Side-chain preferences of a nanobody modelled against a DUF3024 protein

The target is a DUF3024 domain-containing protein from Pseudomonadota.

Target sequence: MKWTNWILIQVDRLLPARRITIVEADTPPQKLPRRNLVLAREDNEDWAVAFRCPCGCGKRLELLLIEEANPNWSINISKEGKPTLHPSVWLKGGCKSHFWLRNGKIIWV

Starting nanobody, numbered sequentially along the chain: QLQLVESGGGLVQAGGSMRLSCAASRHLTYFEMGWHRQAPGKQRELVAKIYRTNTDYADSVKGRFTISRDNTKNTVYLQMNSLKVEDTAVYYCAAKVLGLTTAYWGQGTQVTVSS

Predicted starting complex, target first:
Amino acid sequence: MKWTNWILIQVDRLLPARRITIVEADTPPQKLPRRNLVLAREDNEDWAVAFRCPCGCGKRLELLLIEEANPNWSINISKEGKPTLHPSVWLKGGCKSHFWLRNGKIIWV
Amino acid sequence: QLQLVESGGGLVQAGGSMRLSCAASRHLTYFEMGWHRQAPGKQRELVAKIYRTNTDYADSVKGRFTISRDNTKNTVYLQMNSLKVEDTAVYYCAAKVLGLTTAYWGQGTQVTVSS
């Protein structure tokens, strides 16, 4: 288990930066890409971003961008479509992954 | 920035029905919505809550009250049937995002049930 997780992390470092697609909705779709992110934007407001957990567990992560949420996130998207999330993502259950997403790359804590 | 406005309260005879509405200033997709009530001299109590399709009710109103939402109108409803004098209270709409942090409240609407 720990050895296989280490391998998956090393493989991820070699893969291309993650990209983000914007959908016109207030919720991200149920079906997600394998590695890329989907941002739900509607009425000029960013609602949520969804993606599969980068640890490989397959868990759907849905992070709220609205100010009413606690916790909430902010997202910046480069001209090439590479997302940056602030703050880090820290799952308190399941795989307990803890990471930053910066310019499409996962930085493990 | 989320704002909630209740309407539909008023005077009704015992055994009657009434529908309360809560209009929101933005989409409610990520909010757990609830109705609370406060009778004179009593603490505010949860009446009903809804998140997505899941509903939950206080025991005192089960089978008589129904909470529902219309996401296209950003509105939550409380259908109150078989009203009793003890249902007399100010009814408040509340919203919170998943978690136990700050809730957003409306101004309240008075419901008075006469015998």

All structures and binding outcomes described here are computed, and none has been measured.

The first mutant has lysine in place of Arg26, a CDR1 residue that forms salt bridges with the target's Glu45 and Glu68 and rests against its Trp47. It is a far better predicted binder and becomes the working design. Lysine keeps the same partners, so the contacts do not explain the gain.

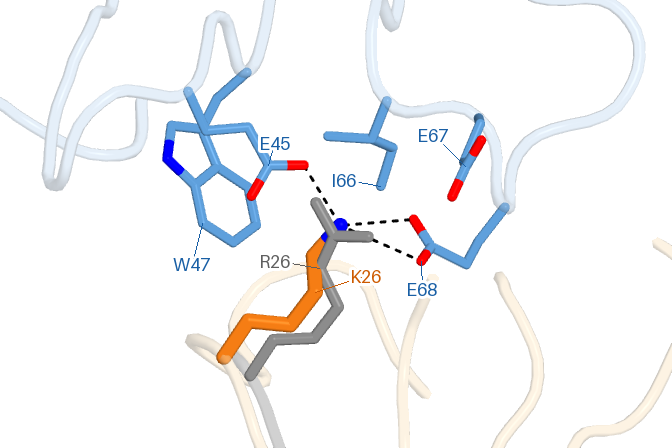
Lysine (orange) in place of Arg26 (gray), with target residues Glu45, Trp47 and Glu68 in blue. These views use one predicted model apiece and draw its polar contacts as dashes; the discussion ignores those that don't recur across predictions.

In CDR3, the next mutant puts arginine in place of Val97, which lies against the target's Glu68 and Ala69. The predicted effect is strongly negative. The nanobody can no longer be placed reliably on the target, perhaps because the long side chain does not fit, despite the acid nearby.

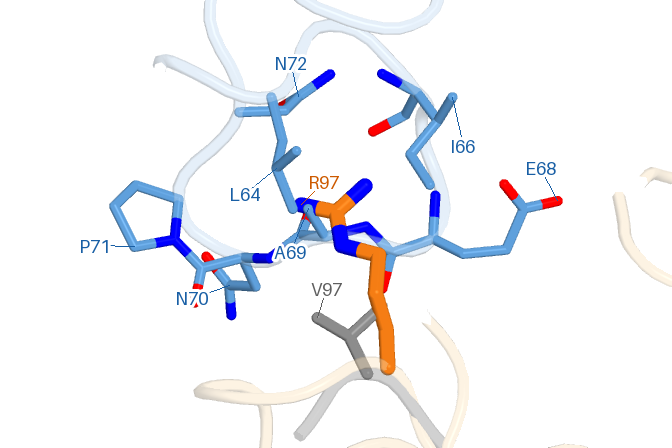
Arginine in place of Val97, overlaid on the earlier pose near target residues Glu68 and Ala69.

A double mutant combines valine in place of Met33, which has no consistent target contact, with glutamine in place of Leu100, which touches the target's Ala69 and Asn70. The pair is predicted to boost binding, and both mutations are kept. Val33 makes no steady contact either, while Gln100 retains both neighbours and adds a hydrogen bond to the Asn70 backbone. That bond may contribute, although the two effects cannot be separated.

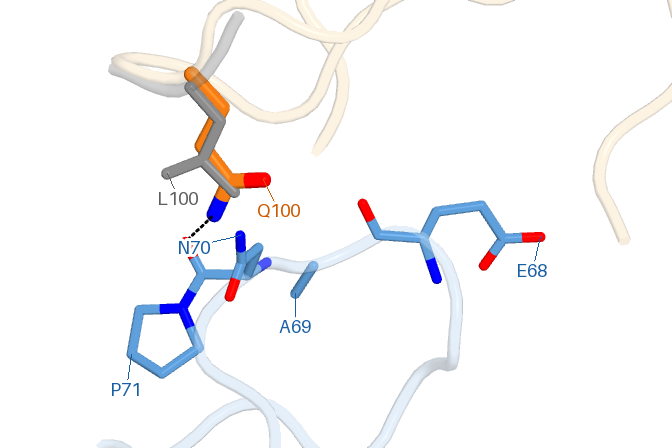
Glutamine in place of Leu100, beside target residues Ala69 and Asn70.

Asparagine in place of His27 alters a CDR1 residue that hydrogen-bonds to the target's Asp26 and Asp43 and leans on its Glu42 and Trp47. This mutant is a much poorer predicted binder. Asparagine holds Asp26 and Trp47 but loses Glu42 and Asp43, probably because it spans less of the site than the histidine ring.

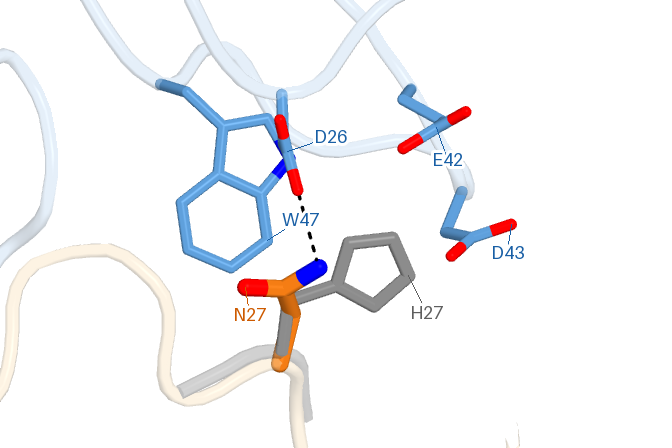
Asparagine in place of His27, among target residues Asp26, Glu42, Asp43 and Trp47.

Another mutant has glutamate in place of Lys26, the partner of the target's Glu45 and Glu68, and arginine in place of Tyr104, a framework residue resting on Glu68. Together they are predicted to diminish binding greatly. Glu26 sets a negative charge beside both acids, Arg104 finds no stable contact, and the binder's Leu2 loses its packing against Glu68. Repulsion is a likely factor, though neither mutation is isolated.

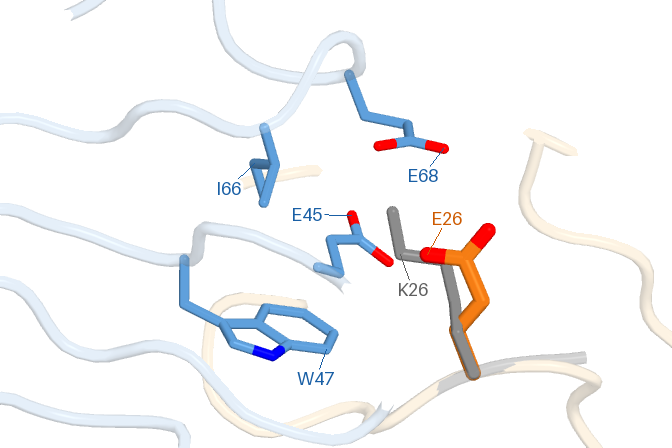
Glutamate in place of Lys26, near target residues Glu45, Trp47 and Glu68.

Arginine in place of Lys26 is next paired with asparagine in place of His27, changing both the salt-bridging residue and the ring that links the target's Asp26 and Asp43. The result is a far poorer predicted binder. Arginine preserves the bridges and also touches the target's Ile66, but asparagine retains only Trp47. The lost hydrogen bonds plausibly add to the cost of restoring arginine.

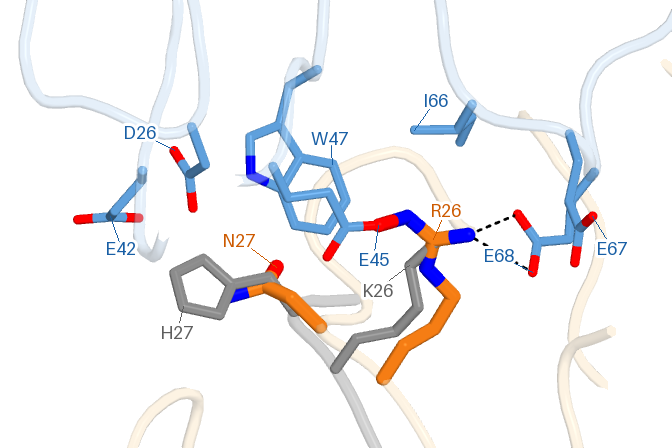
Arginine in place of Lys26 and asparagine in place of His27, with target residues Asp26, Glu45, Trp47 and Glu68.

Tyrosine in place of Phe31 adds a hydroxyl to a CDR1 ring that sits against the target's Ile66 and Glu68. Here the predicted effect is negative. The ring keeps both contacts and even gains a hydrogen bond to Glu68, so the contacts offer no clear reason. The new bond may not repay the cost of stripping water from the polar groups.

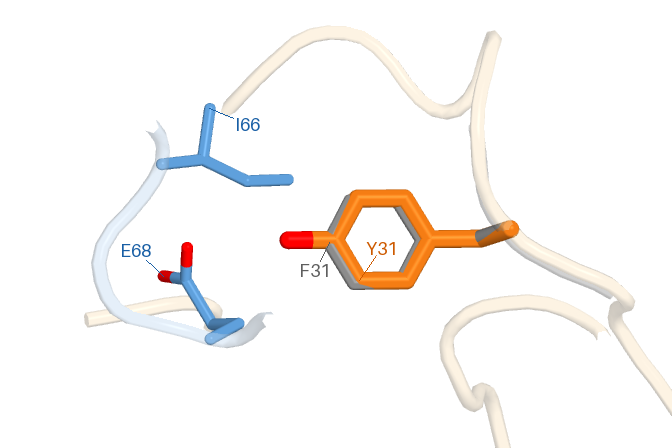
Tyrosine in place of Phe31, beside target residues Ile66 and Glu68.

The following mutant carries proline in place of Tyr30, which lies against the target's Thr27, Trp47, Ala48 and Leu64 and hydrogen-bonds to its Glu62. It is predicted to diminish binding sharply. No dependable bound arrangement emerges. Proline removes both the aromatic ring and the hydroxyl, and its constrained backbone may also distort CDR1.

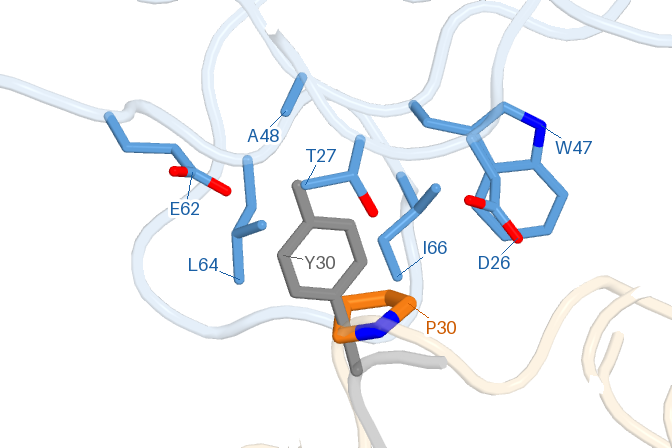
Proline in place of Tyr30, with target residues Thr27, Trp47, Glu62 and Leu64.

Tyrosine in place of Leu98 changes a CDR3 residue that has no lasting contact with the target. This mutant is a better predicted binder, and Tyr98 joins Lys26, Val33 and Gln100 in the working design. Tyrosine makes no steady contact either, so any explanation, such as an influence on loop shape, is conjecture.

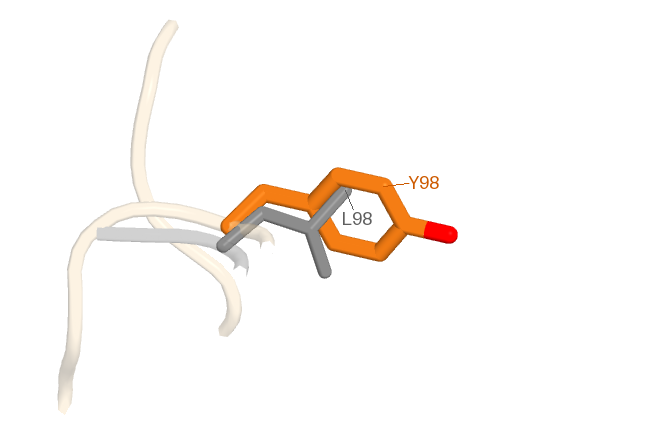
Tyrosine in place of Leu98, with no target residue close enough to be drawn.

Asparagine in place of His27 is then combined with methionine in place of Tyr30. Both original rings touch the target's Trp47 and hydrogen-bond to nearby acids. The predicted effect is large and negative. Asn27 keeps only the target's Asp26 and Trp47, and Met30 only its Trp47 and Leu64, so both positions probably share in the loss.

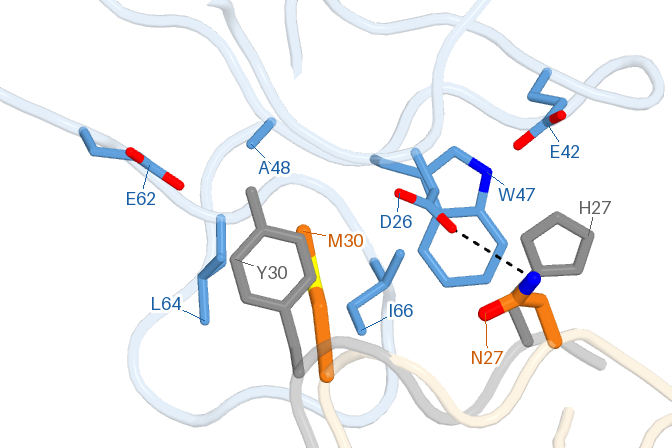
Asparagine in place of His27 and methionine in place of Tyr30, near target residues Asp26, Trp47, Glu62 and Leu64.

Arginine in place of Lys26 now appears alone, at the position bridging the target's Glu45 and Glu68. It gives a poorer predicted binder than the working design. The contacts are again unchanged and leave the difference unexplained, but the preference for lysine holds in a second background.

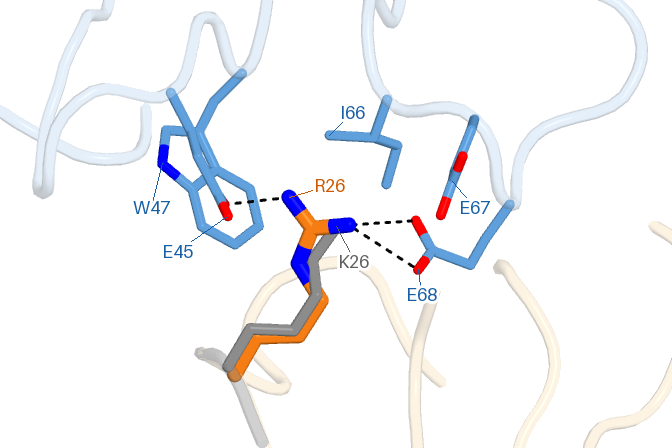
Arginine in place of Lys26, with target residues Glu45, Trp47 and Glu68.

With tyrosine in place of Lys26, a neutral ring replaces the charge paired with those same two acids. This mutation is predicted to diminish binding markedly. Tyrosine still lies against the target's Trp47 and hydrogen-bonds to its Glu68, but both salt bridges disappear, suggesting that a neutral donor cannot stand in for the charge.

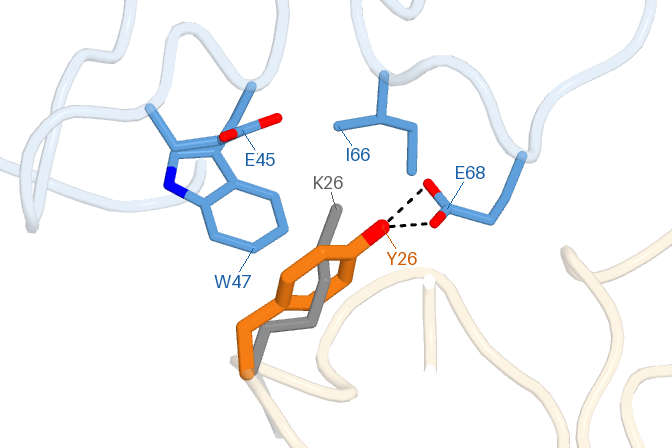
Tyrosine in place of Lys26, near target residues Glu45, Trp47 and Glu68.

Threonine in place of Lys26 comes together with serine in place of Gln100, affecting the salt bridges and the bond to the target's Asn70 backbone. The mutant is a much poorer predicted binder. Thr26 touches only the target's Trp47, and Ser100 merely grazes its Glu68 and Asn70. Lost charge and shorter reach are plausible causes, in unknown proportion.

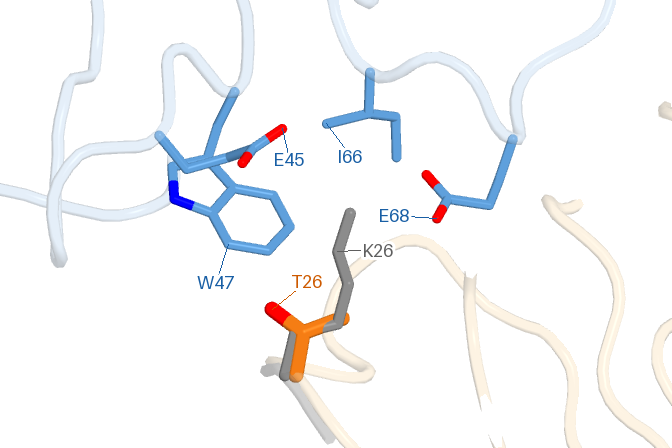
Threonine in place of Lys26, with target residues Glu45, Trp47 and Glu68.

Another pair is glutamine in place of His27, which bonds to the target's Asp26 and Asp43, and threonine in place of Tyr104, which rests on its Glu68. Their predicted effect is negative. Gln27 bonds to the target's Glu42 and Asp43 and keeps Trp47 but loses Asp26, while Thr104 has no regular partner. The binder's Lys26 shifts its packing from Glu68 to Glu45, and its Gln1 settles against the target's Glu67. These gains apparently fail to offset the losses.

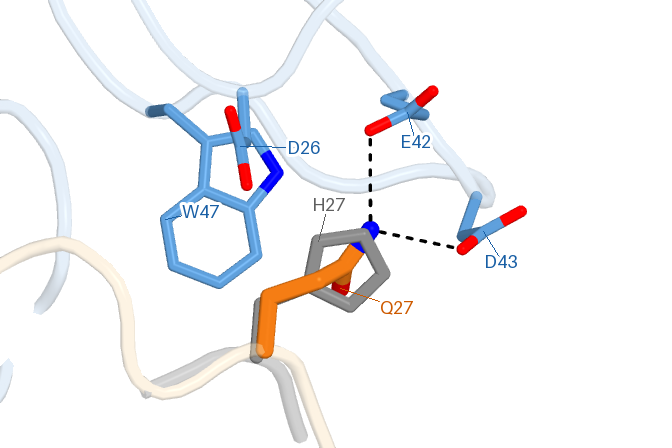
Glutamine in place of His27, among target residues Asp26, Glu42, Asp43 and Trp47.

Asparagine in place of both His27 and Gln100 shortens the residue linking the target's Asp26 and Asp43 and the one meeting its Ala69 and Asn70. The combination is predicted to diminish binding. Asn27 again loses the target's Glu42 and Asp43, while Asn100 keeps the backbone bond but leaves Ala69. Reduced reach may be responsible, though the contacts do not show why the penalty is milder than for Asn27 alone in an earlier background.

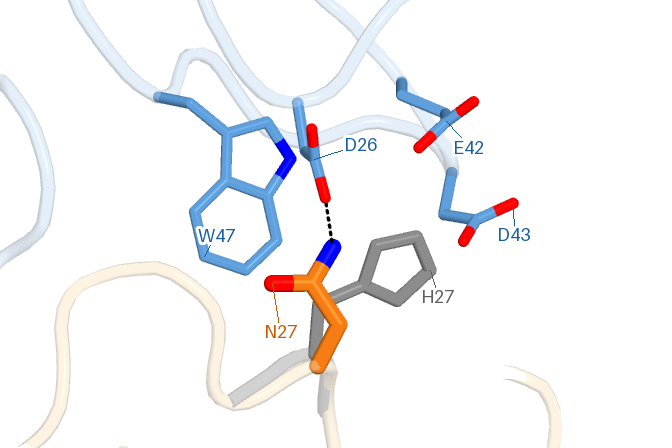
Asparagine in place of His27, beside target residues Asp26, Glu42, Asp43 and Trp47.

Lysine in place of Tyr30 puts a flexible, charged chain where a ring covers the target's Trp47, Ala48 and Leu64 and bonds to its Glu62. This is a far poorer predicted binder. Lysine keeps Trp47 and Leu64 and bonds to the target's Thr27 and the backbone of its Asp26, but loses Ala48 and Glu62. The binder's His27 also stops packing against Asp26. The site seems to need the breadth of a ring more than a complementary charge.

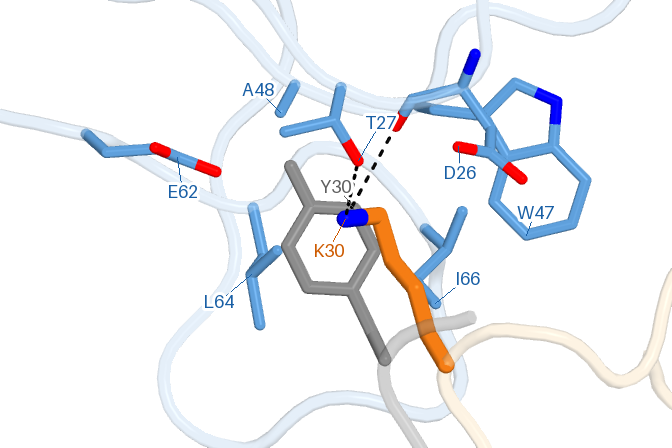
Lysine in place of Tyr30, with target residues Asp26, Thr27, Trp47, Glu62 and Leu64.

Proline in place of Phe31 replaces the ring lying against the target's Ile66 and Glu68. The predicted effect is strongly negative. The complex cannot be modelled with confidence, possibly because proline both removes aromatic packing and restricts the loop.

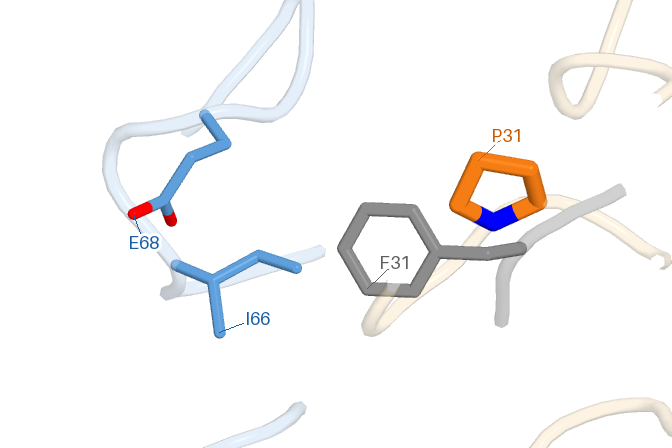
Proline in place of Phe31, near target residues Ile66 and Glu68.

The best design overall carries Lys26, Val33, Tyr98 and Gln100. It is a far better predicted binder than the starting nanobody, and its interface is modelled with confidence.

Final sequence: QLQLVESGGGLVQAGGSMRLSCAASKHLTYFEVGWHRQAPGKQRELVAKIYRTNTDYADSVKGRFTISRDNTKNTVYLQMNSLKVEDTAVYYCAAKVYGQTTAYWGQGTQVTVSS

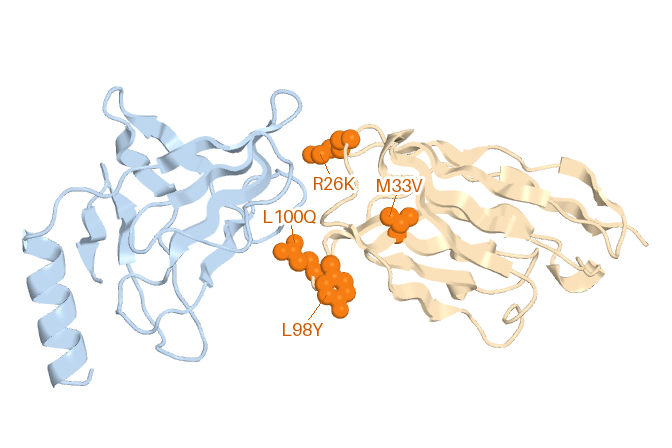
The final complex, with the target pale blue, the nanobody pale orange and the mutated side chains as orange spheres.

Against this acidic surface, the predictions favor an interface carried mainly by CDR1, gathered around the target's Trp47 and Glu68. Binder position 26 needs a positive charge for the target's Glu45 and Glu68, with lysine preferred to arginine. Histidine at 27 links the target's Asp26 and Asp43, tyrosine at 30 combines broad packing with a bond to its Glu62, and phenylalanine at 31 supplies a nonpolar ring against its Ile66. In CDR3, the predictions favor compact valine at 97, tyrosine at 98 despite its lack of steady contact, and glutamine at 100, whose benefit is seen only together with Val33.

The predictions argue against neutral or acidic residues at 26, amides at 27, loss of the aromatic ring at 30 or 31, and an added hydroxyl at 31. They also warn against adding positive charge simply because the site is acidic, since arginine at 97 and lysine at 30 are both expected to diminish binding greatly.